Interviewer: The target is a MORN repeat protein from Bacteroidota: MDFNKKNILTVTVIFLQLSCELPKTKNNVVVHYKKITANRELPQGVTINGLKQGLWIDYDTLGHFRSSVSFLNGIENGEFRIFGEFGKLVQKVDIQEGKYNGRFENYGENGKIYAMGNYKNNKKIGDWLYYDDNGVLTEQEKWDNGKMLSKKVFKK

The starting nanobody, numbered sequentially, is: QVQLVESGGGLVQAGGSLRLSCAASGYIDPNDAMGWFRQAPGKEREGVAAMQWDGRYTLYADSVKGRFTISRDKGKNTVYLQMDSLKPEDTATYYCAAFLRLLIGDDNAHWGQGTQVTVSS

A model of the two together, with the target as the first chain:
């Protein structure tokens, strides 16, 4: 049973039976906002008992998305997204327990991926692929535990 | 591992300009970011400007947007911070950093030793 998953209905039933034998606690839930202008605030995320939980969003001075990531008990866990000017997606990366772990994607001005690969615990692994603005593969790297093993450059 | 050495700090009058340089020794991943952070005495370290090493994206703190420009020279393995219209509140030790996250500081960053910038009124 994976207690880190957001699908908690089955876990909730079992946990409620256990909690009948434990003291009930009151959760301090606080919604946090970012002030954009004197009269404009945007929701950022929630803390429960002082720990970030669920999706957290940051904004630029115009109220466009700058970044988003989910938290589990105050630790980043889920897809991290970075946005450039006007909320345009720049980067996506999977995070597990506060570390880059999983797929990494960089996006160009045309909205297409120009770099992608995988991380394990903040270290590059496997194939890393790079593309020009036309989607043509220009470079391939091979990585093992953060060490580049080879690099191949393709020309037109 | 990359090693970072900052230079270009100094004393300047308000309204003046300085250009900071950060020379990196070692590999800089094109998907990683390099940037500048600063810390004034008695204050927390704050991000100033960052750019993805491949040059595609940059970010500035709101307090310096329009006054500071980050750039890099891949041939010299160096990132620069051009600081114009300097104000006394820009007085701080400026640190170069290399890190994974473009827009958010990272506790796993590699840091330089820092260079002092002092802006007199």
């Amino acid at each position: 049973m994976d207690f880190n998953k957001k699908n908690i209905l089955t876990v909730t039933v079992i946990f409620l039976q256990l909690s009948c034998e434990l003291p009930k606690t009151k959760n301090n839930v606080v919604v946090h906002y970012k002030k954009i202008t004197a009269n404009r605030e945007l929701p950022q995320g929630v803390t429960i008992n002082g720990l970030k939980q669920g999706l957290w969003i940051d904004y630029d001075t115009l109220g466009h998305f700058r970044s988003s990531v989910s938290f589990l008990n105050g630790i980043e866990n889920g897809e991290f997204r970075i946005f450039g000017e006007f909320g345009k997606l720049v980067q996506k990366v999977d995070i597990q327990e506060g570390k880059y772990n999983g797929r990494f994607e960089n996006y160009g001005e045309n909205g297409k991926i120009y770099a992608m690969g995988n991380y394990k615990n903040n270290k590059k692994i496997g194939d890393w692929l790079y593309y020009d603005d036309n989607g043509v593969l220009t470079e391939q790297e091979k990585w093992d535990n953060g060490k580049m093993l080879s690099k191949k450059v393709f020309k037109k | 591992q990359v090693q970072l050495v900052e230079s270009g700090g100094g004393l300047v009058q308000a309204g003046g300009s300085l250009r900071l340089s950060c020379a990196a020794s070692g590999y800089i991943d094109p998907n990683d970011a390099m940037g500048w952070f600063r810390q004034a005495p008695g204050k927390e370290r704050e991000g100033v400007a960052a750019m993805q090493w491949d040059g595609r994206y940059t970010l500035y703190a709101d307090s310096v947007k329009g006054r500071f420009t980050i750039s890099r020279d891949k041939g010299k393995n160096t990132v620069y911070l051009q600081m114009d219209s300097l104000k006394p509140e820009d007085t701080a030790t400026y640190y170069c950093a290399a890190f994974l996250r473009l827009l958010i500081g990272d506790d796993n960053a590699h840091w330089g030793q820092g260079t002092q910038v002092t802006v007199s009124s």

Designer: All structures and binding outcomes here are computed, with no experiment behind them.

Interviewer: Is the target predicted to be bound less tightly after the nanobody edit R101Y?

Designer: Yes, far less tightly. In CDR3, R101 forms a salt bridge with target E76 and lies against target F80 and Y100. Tyrosine yields no reliable pose, perhaps because its rigid ring is hard to accommodate.

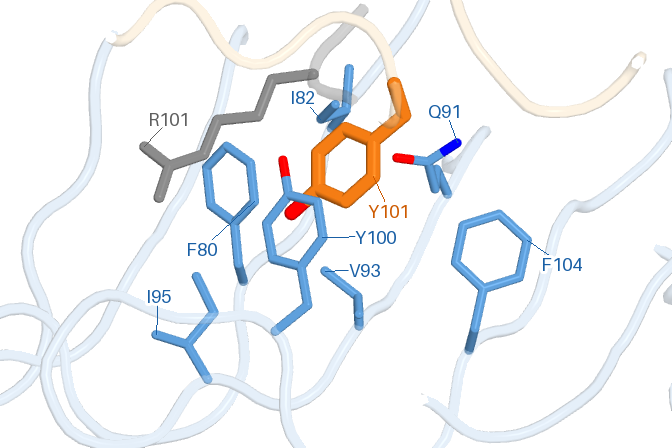
R101Y near target F80 and Y100, with the old side chain gray, the new orange and target residues blue. Only one of the repeated predictions is pictured each time, with dashes for its possible hydrogen bonds; some don't hold up in repeat predictions, and the text doesn't count them.

Interviewer: Is the interaction likely to be reinforced by N31L?

Designer: Yes, likely reinforced, and this variant becomes the incumbent. In CDR1, N31 touches target F104 and hydrogen-bonds to target N106 and Y130. Leucine instead nestles against the target's Y114, A115, W128 and Y130, a largely aromatic patch that seems to prefer a hydrophobic partner.

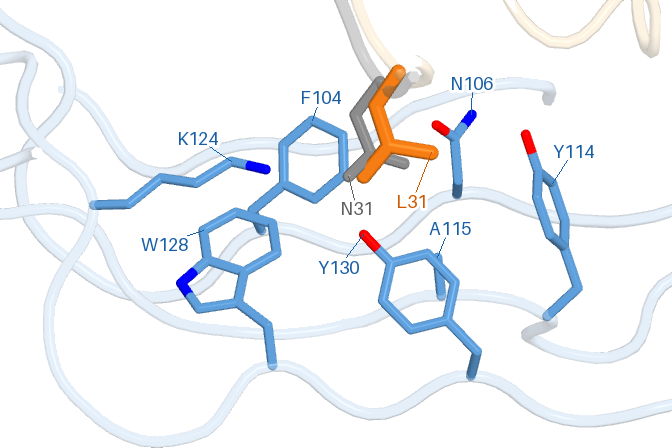
N31L among target Y114, A115, W128 and Y130.

Interviewer: Describe the change in predicted affinity from L102F.

Designer: It falls. This CDR3 leucine touches target I82 and V90, while phenylalanine keeps only I82. The nanobody shifts and its Y57 loses contacts, suggesting a poorer fit.

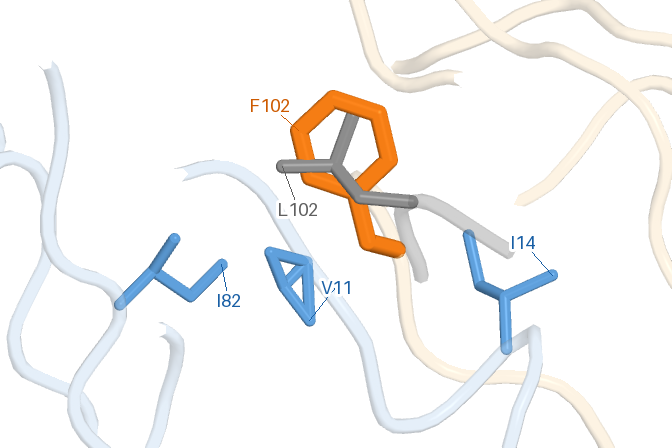
L102F beside target I82, with the old binder overlaid on the new pose.

Interviewer: Does G105R reduce predicted affinity?

Designer: No, it stays about level, so the incumbent stands. This CDR3 glycine has no lasting contact. Arginine gains a salt bridge to target E76, but the pose moves and binder Y57 loses a hydrogen bond, possibly cancelling the gain.

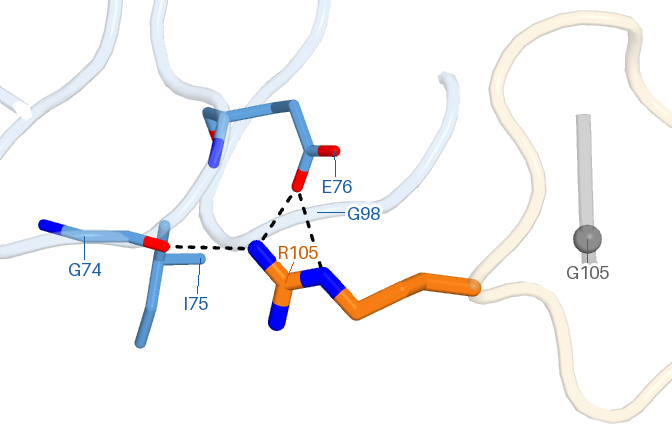
G105R near target E76, with the old binder overlaid on the new pose.

Interviewer: How would Y57P change engagement?

Designer: Predicted engagement weakens sharply, and no dependable pose emerges. In CDR2, Y57 rests on target V90, Y107 and G108, hydrogen-bonding to the backbone of the last two. Proline lacks that reach and may distort the loop.

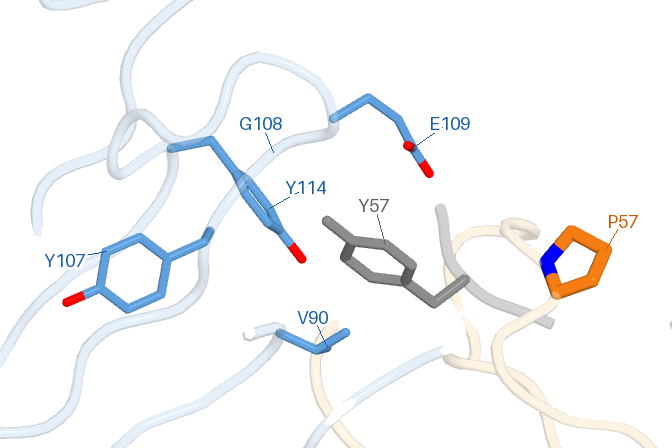
Y57P near target V90, Y107 and G108, with the variant overlaid on the earlier pose.

Interviewer: Is modelled binding looser after R101G?

Designer: No, much tighter, and it joins N31L in the incumbent. Glycine gives up arginine's salt bridge and packing, only grazing target Q91, Y100 and F104. However, the pose shifts, and the backbones of binder L102 and L103 hydrogen-bond to target Q91 and Y100, respectively. Removing the side chain apparently lets the loop settle.

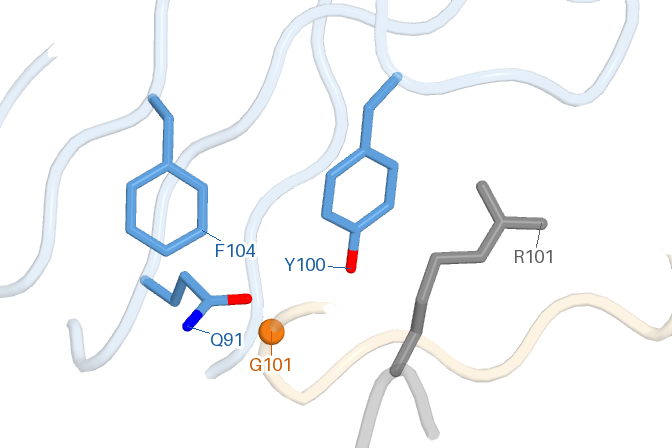
R101G near target Q91, Y100 and F104, with the old binder overlaid on the new pose.

Interviewer: Is D29N likely to reinforce the interaction?

Designer: No, it likely undermines it. In CDR1, the salt bridge to target K124 becomes a hydrogen bond, and the shifted pose brings binder K65 near the like-charged target R66. The negative charge seems to matter.

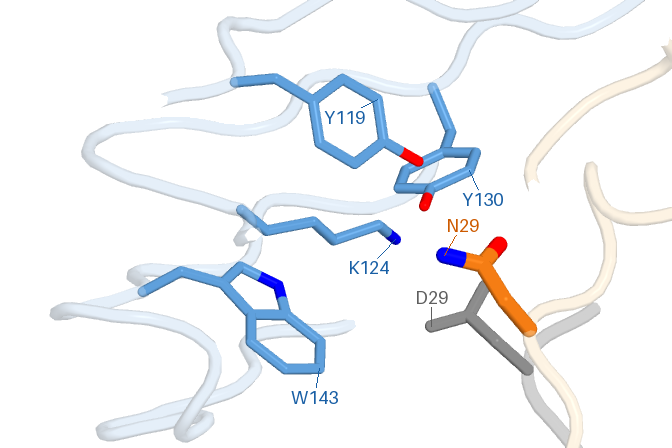
D29N beside target K124.

Interviewer: What happens to predicted affinity with G101F?

Designer: It falls steeply. The ring meets target V90 and Q91, which glycine scarcely reaches, but binder D54, L100 and L102 each lose a hydrogen bond. Despite some new contacts, the bulk probably unseats the loop.

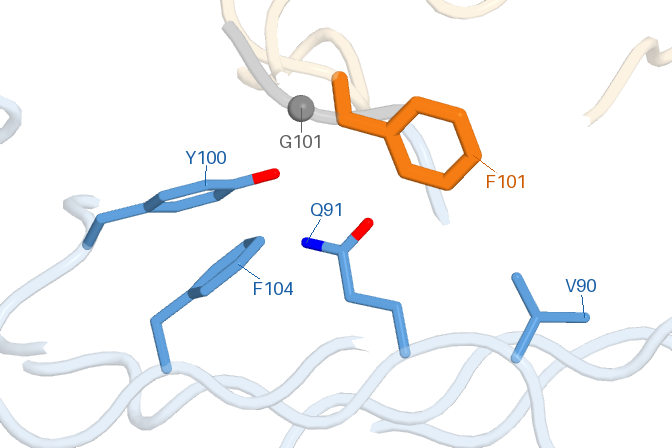
G101F near target V90 and Q91.

Interviewer: Does L102V lower the expected affinity?

Designer: Yes, it lowers it. Leucine now contacts target Q91 through both packing and a backbone hydrogen bond. Valine turns to target F80, I82 and Y100, while binder Y57 and L103 lose hydrogen bonds. The shorter side chain seems to favor a poorer seating.

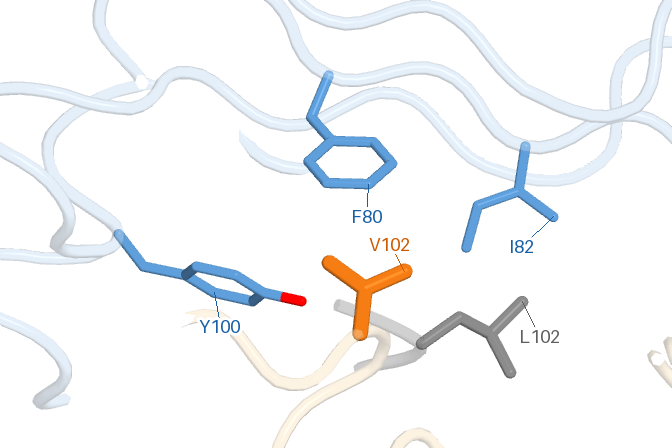
L102V near target F80, I82 and Y100, with the old binder overlaid on the new pose.

Interviewer: How would L100D alter engagement?

Designer: It greatly weakens modelled engagement. In CDR3, L100 lies against target Y100, Y119 and N122, and its backbone hydrogen-bonds to that Y100. Aspartate merely brushes Y100. A short, charged group is presumably ill suited to covering these rings.

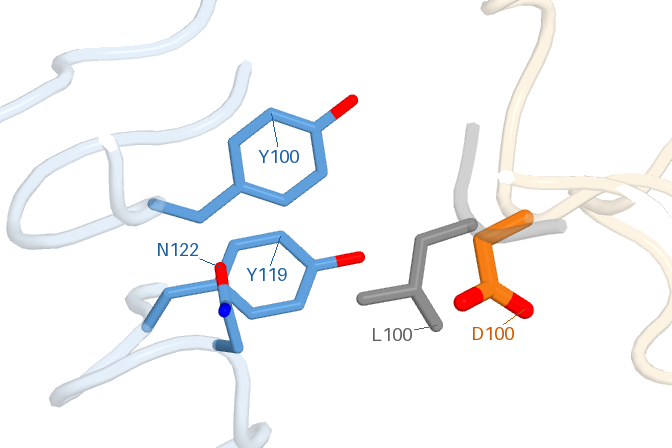
L100D near target Y100, Y119 and N122.

Interviewer: Should we expect looser binding after G101L?

Designer: Yes, looser is the prediction. Leucine packs against target Q91 more than glycine does, but the backbone hydrogen bonds from binder L100 and L102 disappear. With arginine, tyrosine, phenylalanine and leucine all trailing glycine, this position appears to need room or flexibility.

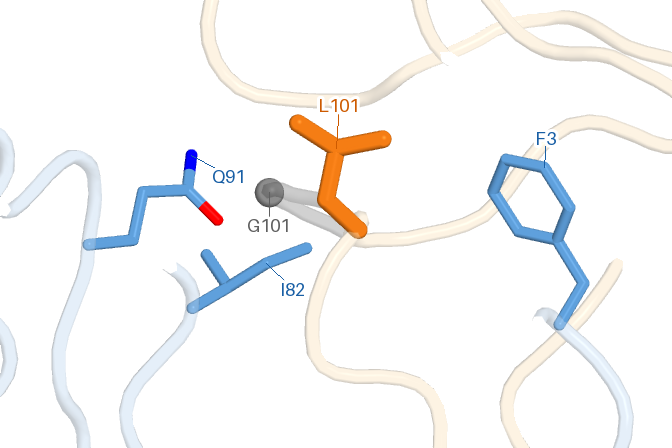
G101L near target I82 and Q91, with the old binder overlaid on the new pose.

Interviewer: Is the interaction likely to be strengthened by L59F?

Designer: Yes, likely strengthened, and the incumbent takes it on. This CDR2 leucine hardly reaches target I82, whereas phenylalanine sits against it in an adjusted pose. The larger hydrophobic side chain plausibly fills a gap.

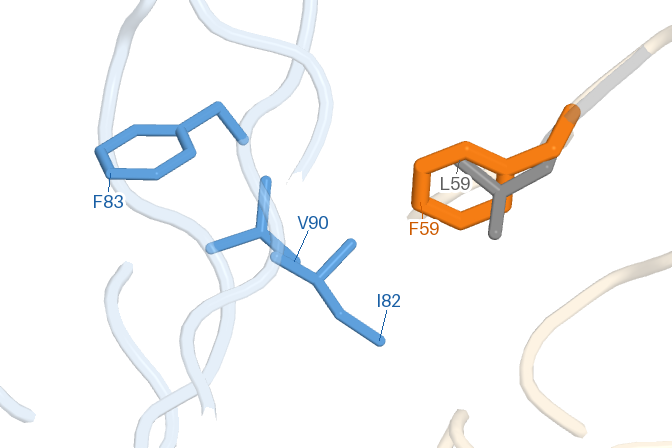
L59F near target I82, F83 and V90.

Interviewer: Describe the effect of L31F on predicted affinity.

Designer: It drops. Phenylalanine keeps leucine's contacts with target Y114, A115 and Y130 but loses F104 and W128. A branched side chain seems to fit this patch better than a flat ring.

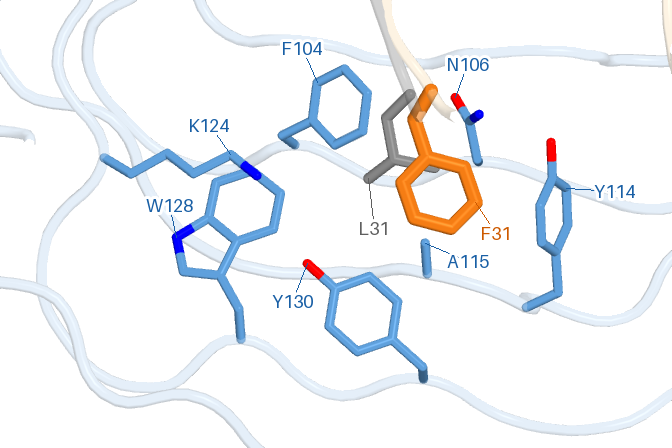
L31F among target F104, Y114, A115, W128 and Y130.

Interviewer: Does D29F reduce computed affinity?

Designer: Yes, drastically, leaving no credible pose. Phenylalanine can offer target K124 neither aspartate's salt bridge nor asparagine's hydrogen bond, which may explain why it costs more than D29N.

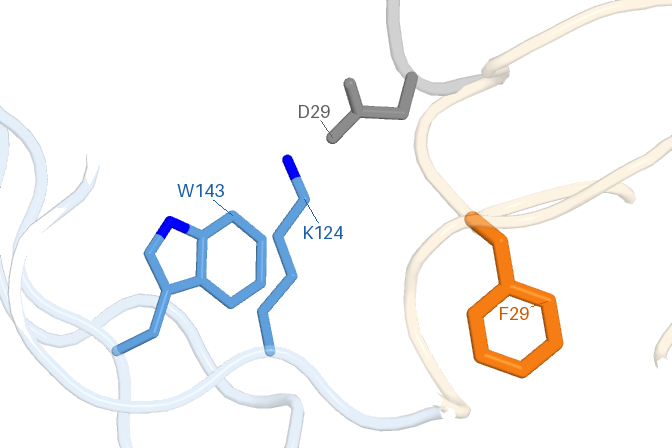
D29F near target K124 and W143, with the variant overlaid on the earlier pose.

Interviewer: How would L102Y change engagement?

Designer: It weakens predicted engagement. Tyrosine keeps target I82 but trades Q91 for F80 and a backbone hydrogen bond to target Y100, and binder F59 comes off I82. Both larger and smaller replacements move the pose, so leucine's shape probably matters.

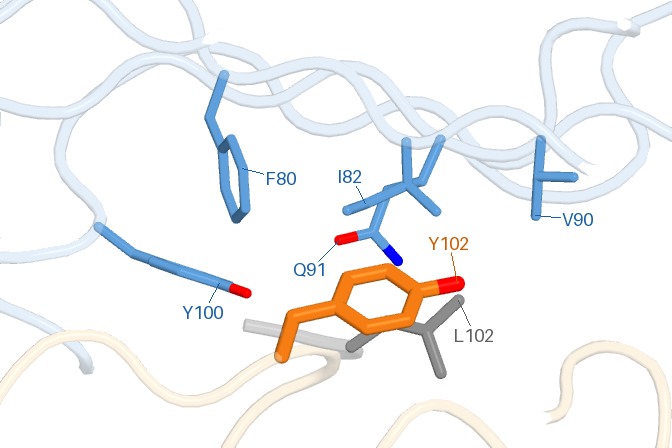
L102Y near target F80, I82, Q91 and Y100.

Interviewer: Which design comes out best overall?

Designer: N31L/L59F/R101G, with a confidently modelled interface and far better predicted binding than the start: QVQLVESGGGLVQAGGSLRLSCAASGYIDPLDAMGWFRQAPGKEREGVAAMQWDGRYTFYADSVKGRFTISRDKGKNTVYLQMDSLKPEDTATYYCAAFLGLLIGDDNAHWGQGTQVTVSS

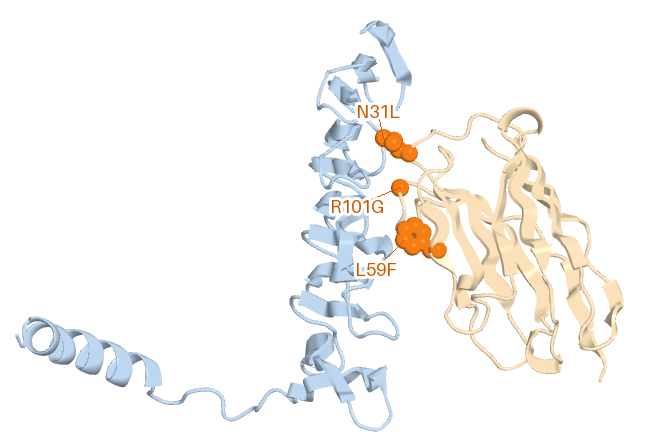
The final complex, with the target pale blue, the binder pale orange and the changed side chains as orange spheres.

Interviewer: What does this target want from a binder?

Designer: The predictions favor well-fitted hydrophobic side chains on its aromatic and aliphatic patches. Binder position 31 prefers leucine against target F104, Y114, A115, W128 and Y130. Position 59 prefers phenylalanine on target I82, and position 57 keeps tyrosine by target V90 and Y107. Aspartate at 29 supplies the charge that pairs with target K124.

In CDR3, they favor leucines at 100 and 102 around a glycine at 101, with backbone hydrogen bonds to target Y100 and Q91. Binder L103 adds packing on target F80, I95 and Y100, though no variant tests it.

They disfavor bulk at 101, aspartate at 100, valine or rings at 102, phenylalanine at 31, proline at 57 and losing the charge at 29. A new contact may bring no predicted gain when it displaces existing ones.